# Mutating a nanobody against a DUF433 domain-containing protein

The target was a DUF433 domain-containing protein.

Target sequence: MIKELDRITVNPQICLGQPTIRGMRITVVFVLKLLASQLSIQEVLEAYPELEEEDIRQALNYAAWAVSDYIVSFTSA

Starting nanobody: QLQLVESGGGLVQAGGSMRLSCAASRNIEKLLLGWHRQAPGKQRELVAKILAAKTDYADSVKGRFTISRDNTKNTVYLQMNSLKVEDTAVYYCAAEDLDIDETYWGQGTQVTVSS

The predicted pose of the binder on its target:
């Protein structure tokens, strides 16, 4: 069953292929760094009105998935 | 890449005002932008930074300096009021691309505050 992160997109020609929000030039990393810089969700949405609250929620869920306890081998990559 | 070009520096009397500009070679909307300064014989220090609408200032300039930006002109500004001799320094524009952890610097512009 596919996880419902339908707002997370990957296109090699956009933002160096990083995960982005709905095909926009806004990366998941950028959204996370805005929050880590202590912007509130409301401040983020006001500064970037093309974003929606669900985009932020999915960015956080994507990050949680990416750091999950799955075994990741860096030497076999 | 990103090029940054500062302008607006010069000589000003203590108590005066000056506005620095920094023109960027590409869109600045998603950049962490800042001004740093380096006085003779001292280390470079952060003066002000802006990310989205959130600003932060060094204690020594709070209430006197204002950072702002105009995304349509790809330009960041530093409005400096109530200038003191201690504000004399080379002022550098900085921009950080948070997607790739790259920081870009301008060449600097001299601000000299005379008594």
């Amino acid at each position: 069953m596919i996880k419902e992160l339908d707002r997370i997109t990957v296109n090699p020609q956009i933002c160096l292929g990083q995960p982005t929000i709905r095909g926009m030039r806004i990366t998941v990393v950028f959204v996370l760094k805005l929050l880590a810089s202590q912007l509130s969700i409301q401040e983020v949405l006001e500064a970037y009105p093309e974003l929606e609250e669900e985009d932020i929620r999915q960015a956080l869920n994507y990050a949680a998935w990416a750091v999950s306890d799955y075994i990741v081998s860096f030497t076999s990559a | 890449q990103l090029q940054l070009v500062e302008s607006g520096g010069g000589l000003v009397q203590a108590g005066g005002s000056m506005r620095l500009s920094c023109a960027a070679s590409r869109n600045i909307e998603k950049l962490l932008l800042g001004w740093h300064r380096q006085a003779p014989g001292k280390q470079r220090e952060l003066v002000a930074k802006i990310l989205a609408a959130k600003t932060d200032y060094a204690d020594s300039v709070k209430g006197r300096f204002t950072i702002s930006r105009d995304n349509t002109k790809n330009t960041v500004y530093l409005q400096m009021n109530s200038l003191k001799v201690e504000d004399t320094a080379v002022y550098y524009c900085a921009a950080e691309d948070l997607d790739i952890d790259e920081t870009y610097w301008g060449q600097g512009t001299q601000v000299t505050v005379s008594s």

All structures and binding changes described here were computed by a predictive model rather than measured.

## D99S

D99S, in the nanobody's CDR3 (numbered sequentially along the chain), improved predicted binding. Asp99 had rested against target Thr27 and hydrogen-bonded to it. Ser99 kept both interactions and added a backbone hydrogen bond to target Gln18, perhaps because a smaller, neutral side chain let the loop settle more closely. This candidate became the parent sequence.

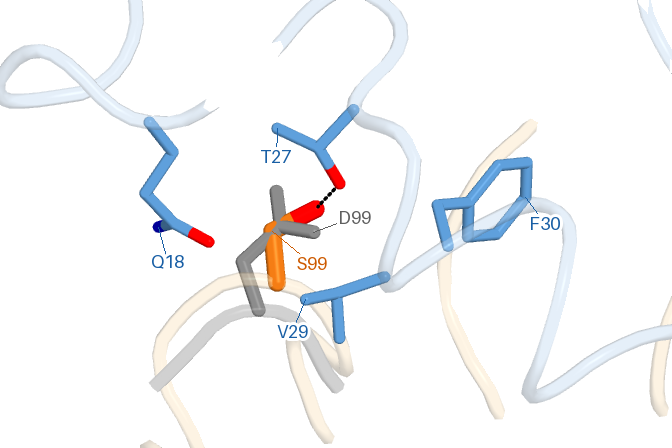
D99S near target Gln18, Thr27 and Phe30, with the old side chain in gray, the new one in orange and target residues in blue. Here and below, any dashes link polar atoms that lie close in one sampled model; a bond that most other predictions lack is treated as absent in the text.

## S99Y+D101N

The CDR3 pair S99Y+D101N greatly reduced predicted binding. In the parent sequence, Ser99 bonded to target Gln18 and Thr27, and Asp101 formed a salt bridge with target Lys33. The candidate could not be placed reliably on the target. Tyrosine's bulk, the loss of negative charge, or both may have been responsible.

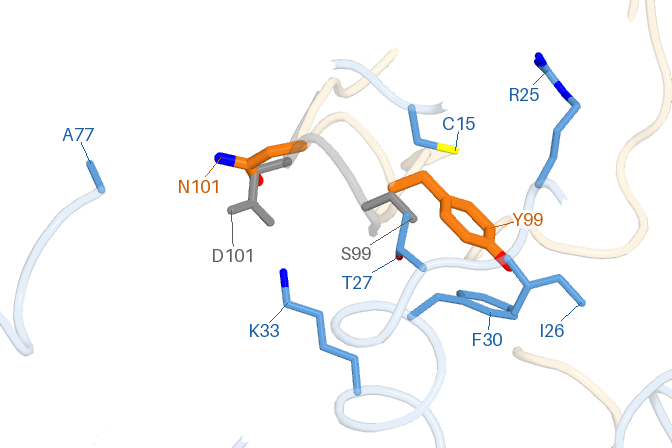
S99Y+D101N laid onto the parent's pose, near target Thr27, Phe30 and Lys33.

## K30L+I100T

Predicted binding improved with K30L+I100T. In CDR1, Lys30 had lain against target Ile26 and Phe30, and Leu30 reached Tyr48 as well, plausibly suiting this hydrophobic patch better than a charged residue. In CDR3, isoleucine and threonine alike only grazed target Leu16 and Gln18. The contacts pointed to Leu30, but neither mutation was tested alone. Both were carried forward.

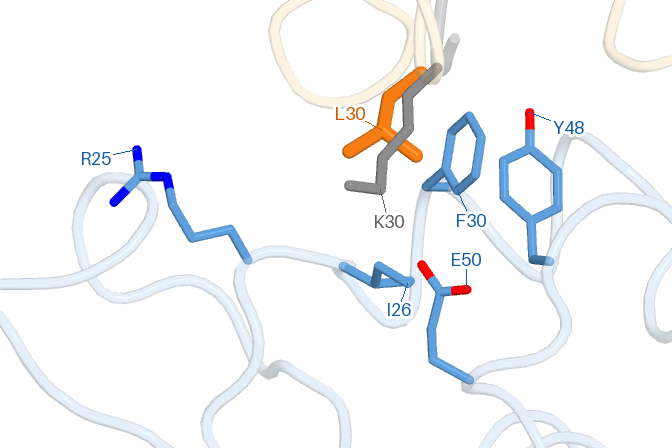
K30L beside target Ile26, Phe30 and Tyr48.

## A52S

A52S, in CDR2, sharply reduced predicted binding. The methyl group of Ala52 had sat against target Tyr48, whereas the serine candidate had no dependable modelled arrangement. Although the residues are similar in size, burying a hydroxyl without a hydrogen-bond partner is costly, which may explain the result.

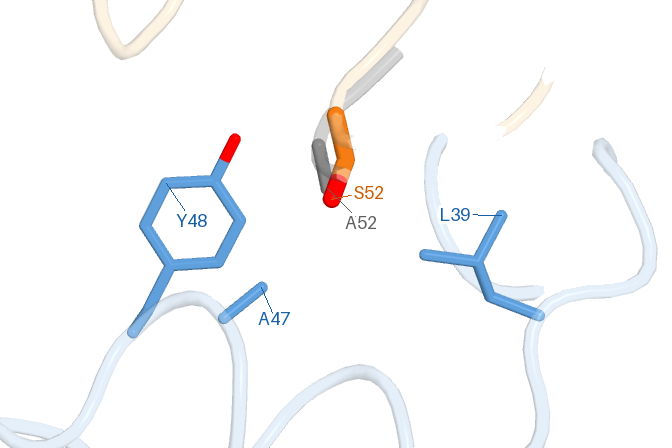
A52S beside target Leu39, Ala47 and Tyr48.

## S99D

The reversion S99D reduced predicted binding. Aspartate still touched and hydrogen-bonded to target Thr27, but the backbone bond to target Gln18 disappeared. This mirrored the first candidate and supported the inference that serine helped by permitting that bond. Ser99 was retained.

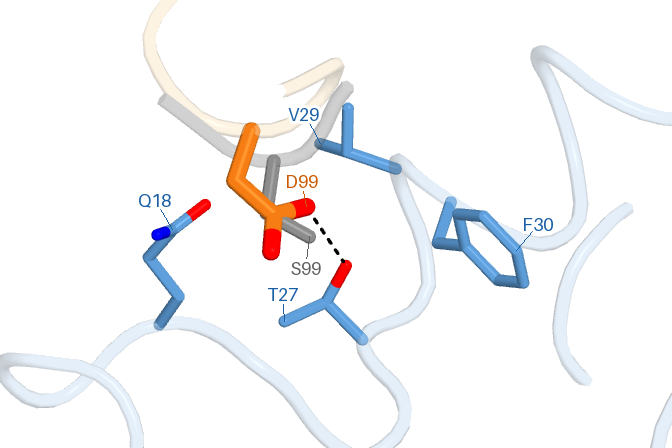
S99D near target Gln18, Thr27 and Phe30.

## D101Y

With D101Y in CDR3, predicted binding was greatly reduced. Tyr101 still lay against target Lys33, but a neutral ring could not reproduce the salt bridge made by Asp101. This lysine on the target's helix apparently favored an opposite charge over simple surface contact.

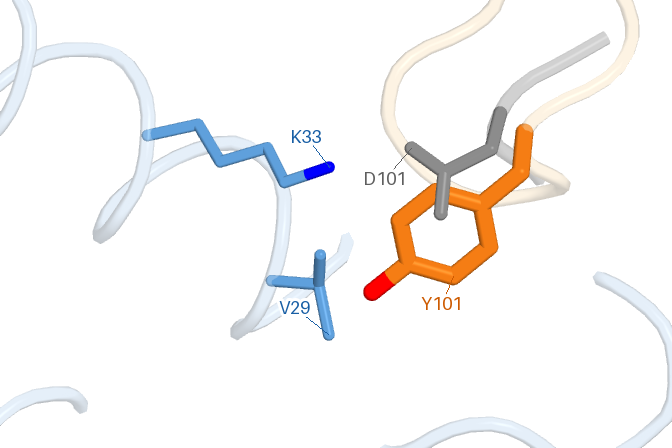
D101Y beside target Val29 and Lys33.

## K54R+S99Y

Combining K54R in CDR2 with S99Y in CDR3 caused a large reduction in predicted binding. Lys54 had stretched along target Ser37, Gln38 and Leu39, while Ser99 engaged target Gln18 and Thr27. No reliable complex emerged for comparison. Both candidates containing Tyr99 had now fared badly, suggesting crowding there, although each carried a second mutation that could have done the damage.

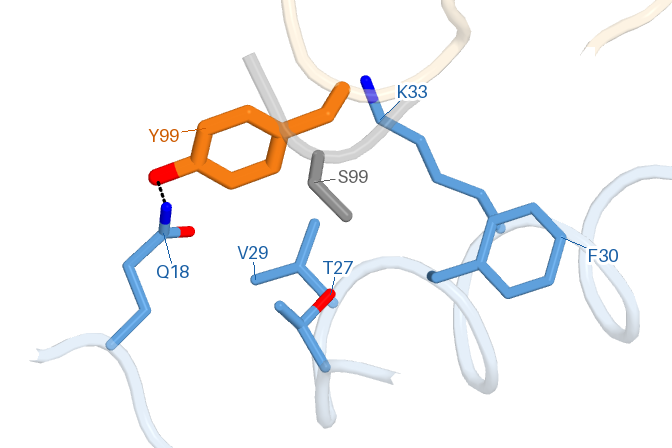
S99Y near target Gln18, Thr27, Phe30 and Lys33.

## K54T

K54T alone strongly reduced predicted binding, leaving the nanobody's placement uncertain. Threonine is short and branches close to the backbone, so it may have been unable to follow target Ser37, Gln38 and Leu39 as lysine had, where the helix gives way to a loop.

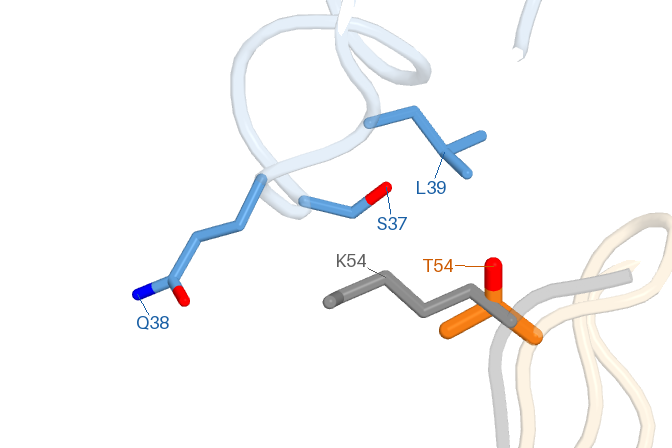
K54T beside target Ser37, Gln38 and Leu39.

## K54Q

K54Q also greatly reduced predicted binding. Glutamine is longer and more flexible than threonine, yet it too gave no trustworthy complex. Lysine's full reach along target Ser37 to Leu39, its positive charge, or both may have mattered, though Lys54 made no salt bridge with the target.

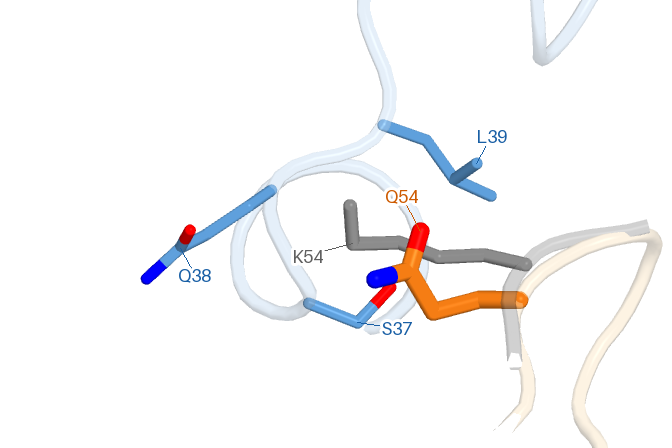
K54Q beside target Ser37, Gln38 and Leu39.

## L98E

Predicted binding was heavily reduced by L98E in CDR3. Leu98 had nestled against target Phe30 and Lys33, with a backbone hydrogen bond to the latter. Glutamate could in principle pair with that lysine, but the candidate found no well-defined position. Putting a charge against Phe30 in place of a hydrophobic side chain was a likely cause.

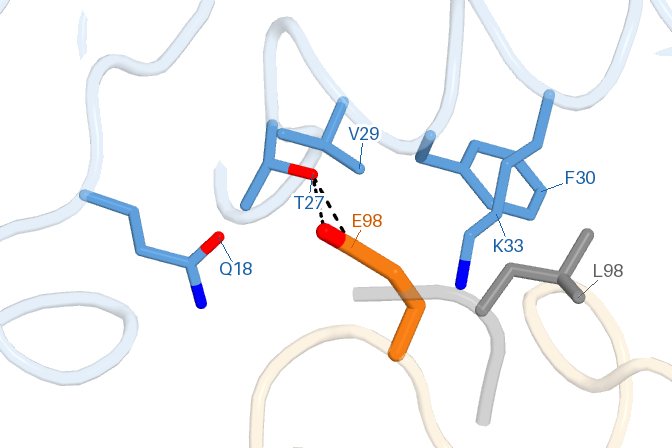
L98E near target Val29, Phe30 and Lys33.

## L30N

L30N, in CDR1, reduced predicted binding severely. Leu30 had covered target Ile26, Phe30 and Tyr48, while the new contacts could not be modelled with confidence. Asparagine resembles leucine in shape but is polar, suggesting that this patch needed nonpolar surface as well as a suitable size.

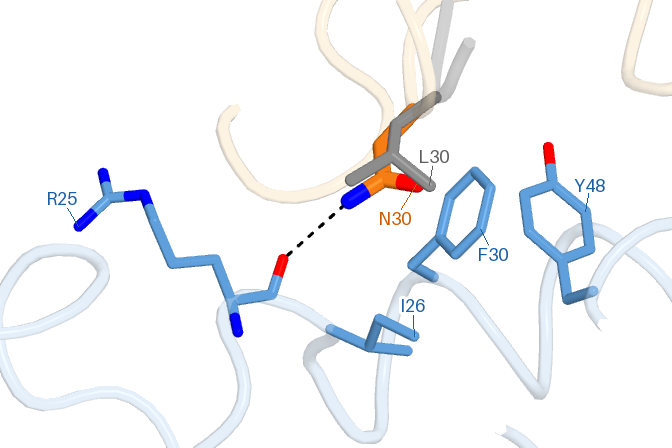
L30N beside target Ile26, Phe30 and Tyr48.

## E29R+T55P

E29R+T55P greatly improved predicted binding. In CDR1, Glu29 had held a negative charge close to target Glu50. Arg29 replaced that likely repulsion with a salt bridge and added a hydrogen bond to the backbone of target Ala47. It also preserved the packing and backbone hydrogen bond with target Tyr48.

In CDR2, neither Thr55 nor Pro55 touched the target consistently. The charge reversal was therefore the more evident explanation, but an effect of proline on loop shape could not be excluded. Both mutations entered the parent sequence.

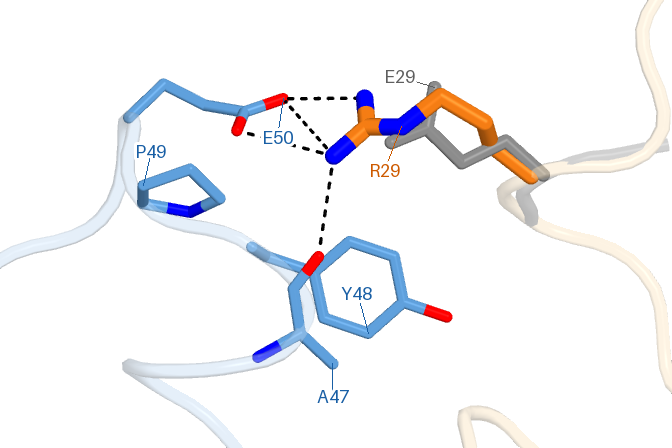
E29R beside target Ala47, Tyr48, Pro49 and Glu50.

## L30V+K54L

Against the new parent sequence, L30V+K54L greatly reduced predicted binding. The shorter Val30 touched only target Phe30, losing Ile26 and Tyr48. Leu54 kept lysine's contacts with target Gln38 and Leu39 but lacked its charge. Poorer coverage of the hydrophobic patch was a plausible cause, though the earlier sensitivity of position 54 meant that either mutation could have contributed.

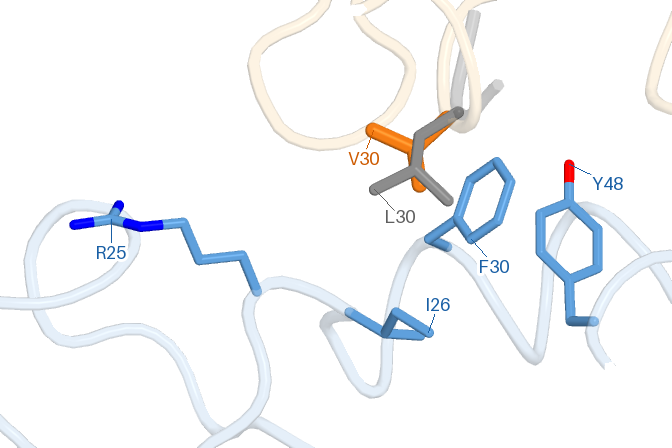
L30V near target Ile26, Phe30 and Tyr48.

## L30M+K54S

Predicted binding was reduced by L30M+K54S. Met30 reached target Ile26, Phe30 and Tyr48, as leucine had, while Ser54 kept target Leu39 but lost Gln38. The loss was milder than with the preceding pair, consistent with a long hydrophobic residue suiting position 30, although the two mutations' effects were not separated.

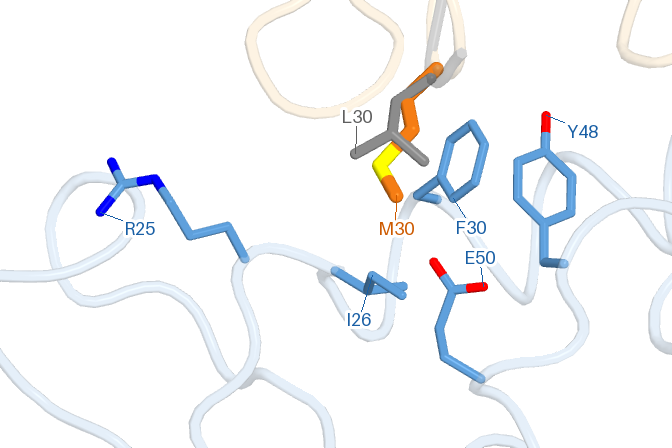
L30M beside target Ile26, Phe30 and Tyr48.

## R29V

R29V produced a large reduction in predicted binding. Val29 maintained the packing and backbone hydrogen bond with target Tyr48, but lost the salt bridge to Glu50 and the bond to the Ala47 backbone. Because the nanobody still carried Pro55, this candidate isolated the value of arginine and suggested that merely avoiding a negative charge here was not enough.

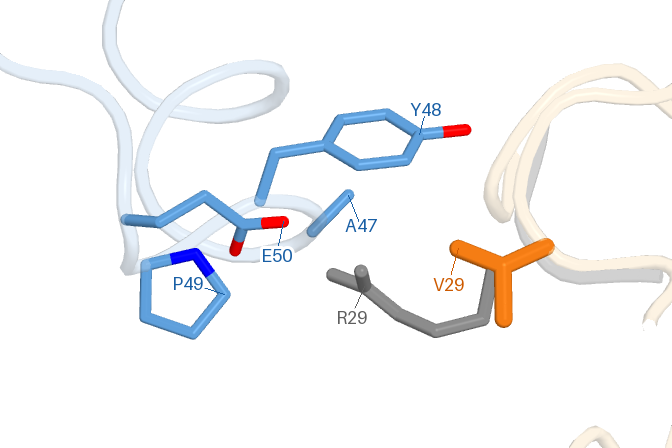
R29V near target Ala47, Tyr48, Pro49 and Glu50.

## L30T+K54I

L30T+K54I strongly reduced predicted binding. Like valine, Thr30 reached target Phe30 but neither Ile26 nor Tyr48. Ile54 touched target Leu39 but no longer Gln38. Both new side chains branch near the backbone, and lost reach at either site may have contributed. The parent sequence was kept.

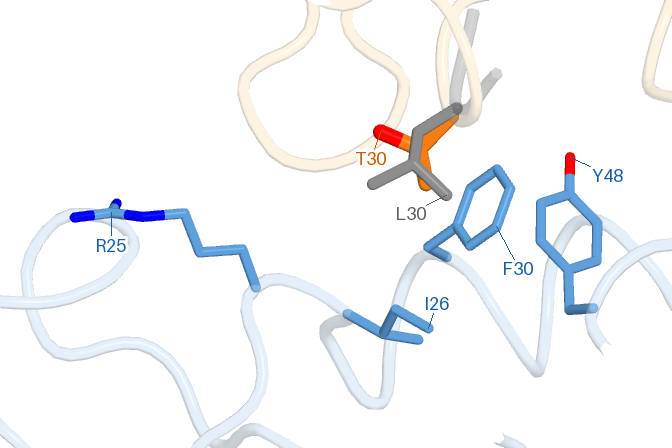
L30T near target Ile26, Phe30 and Tyr48.

## E29R+K30L+T55P+D99S+I100T

The best design overall carried E29R+K30L+T55P+D99S+I100T. Its predicted binding was greatly improved over the starting nanobody, and its interface was modelled with confidence.

Final sequence: QLQLVESGGGLVQAGGSMRLSCAASRNIRLLLLGWHRQAPGKQRELVAKILAAKPDYADSVKGRFTISRDNTKNTVYLQMNSLKVEDTAVYYCAAEDLSTDETYWGQGTQVTVSS

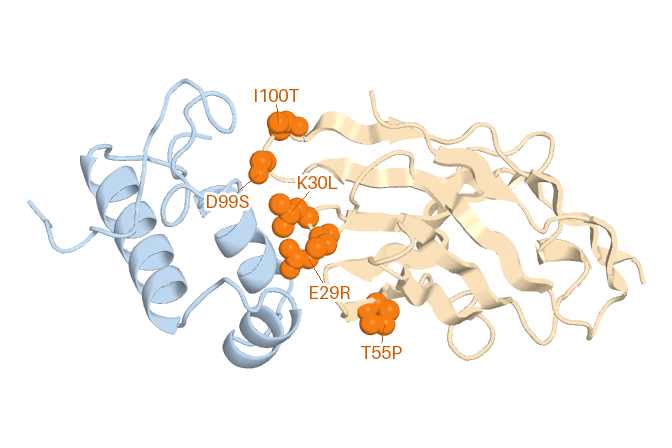
The final complex, with the target in pale blue, the nanobody in pale orange and the side chains that differ from the start as orange spheres.

## What the predictions favored

In CDR1, the predictions favored arginine at position 29, pairing with target Glu50 and bonding to the Ala47 backbone. At position 30 they favored leucine, hydrophobic and long enough to span target Ile26, Phe30 and Tyr48. In CDR2, they favored a small, nonpolar Ala52 against target Tyr48 and Lys54 along target Gln38 and Leu39. The nanobody's Leu51 contacted target Leu34 but was never varied.

In CDR3, the preferred arrangement was a hydrophobic Leu98 against target Phe30 and Lys33, a small Ser99 bonding to target Thr27 and Gln18, and an acidic Asp101 opposite target Lys33. Pro55 and Thr100 were carried along without evidence of a separate benefit.

The predictions argued against polar or charged replacements at nanobody positions 30, 52 and 98, aspartate at 99, and giving up Arg29, Lys54 or Asp101. Tyrosine at 99 and short, branched residues at 30 also appeared unfavorable, although they were seen only alongside other mutations.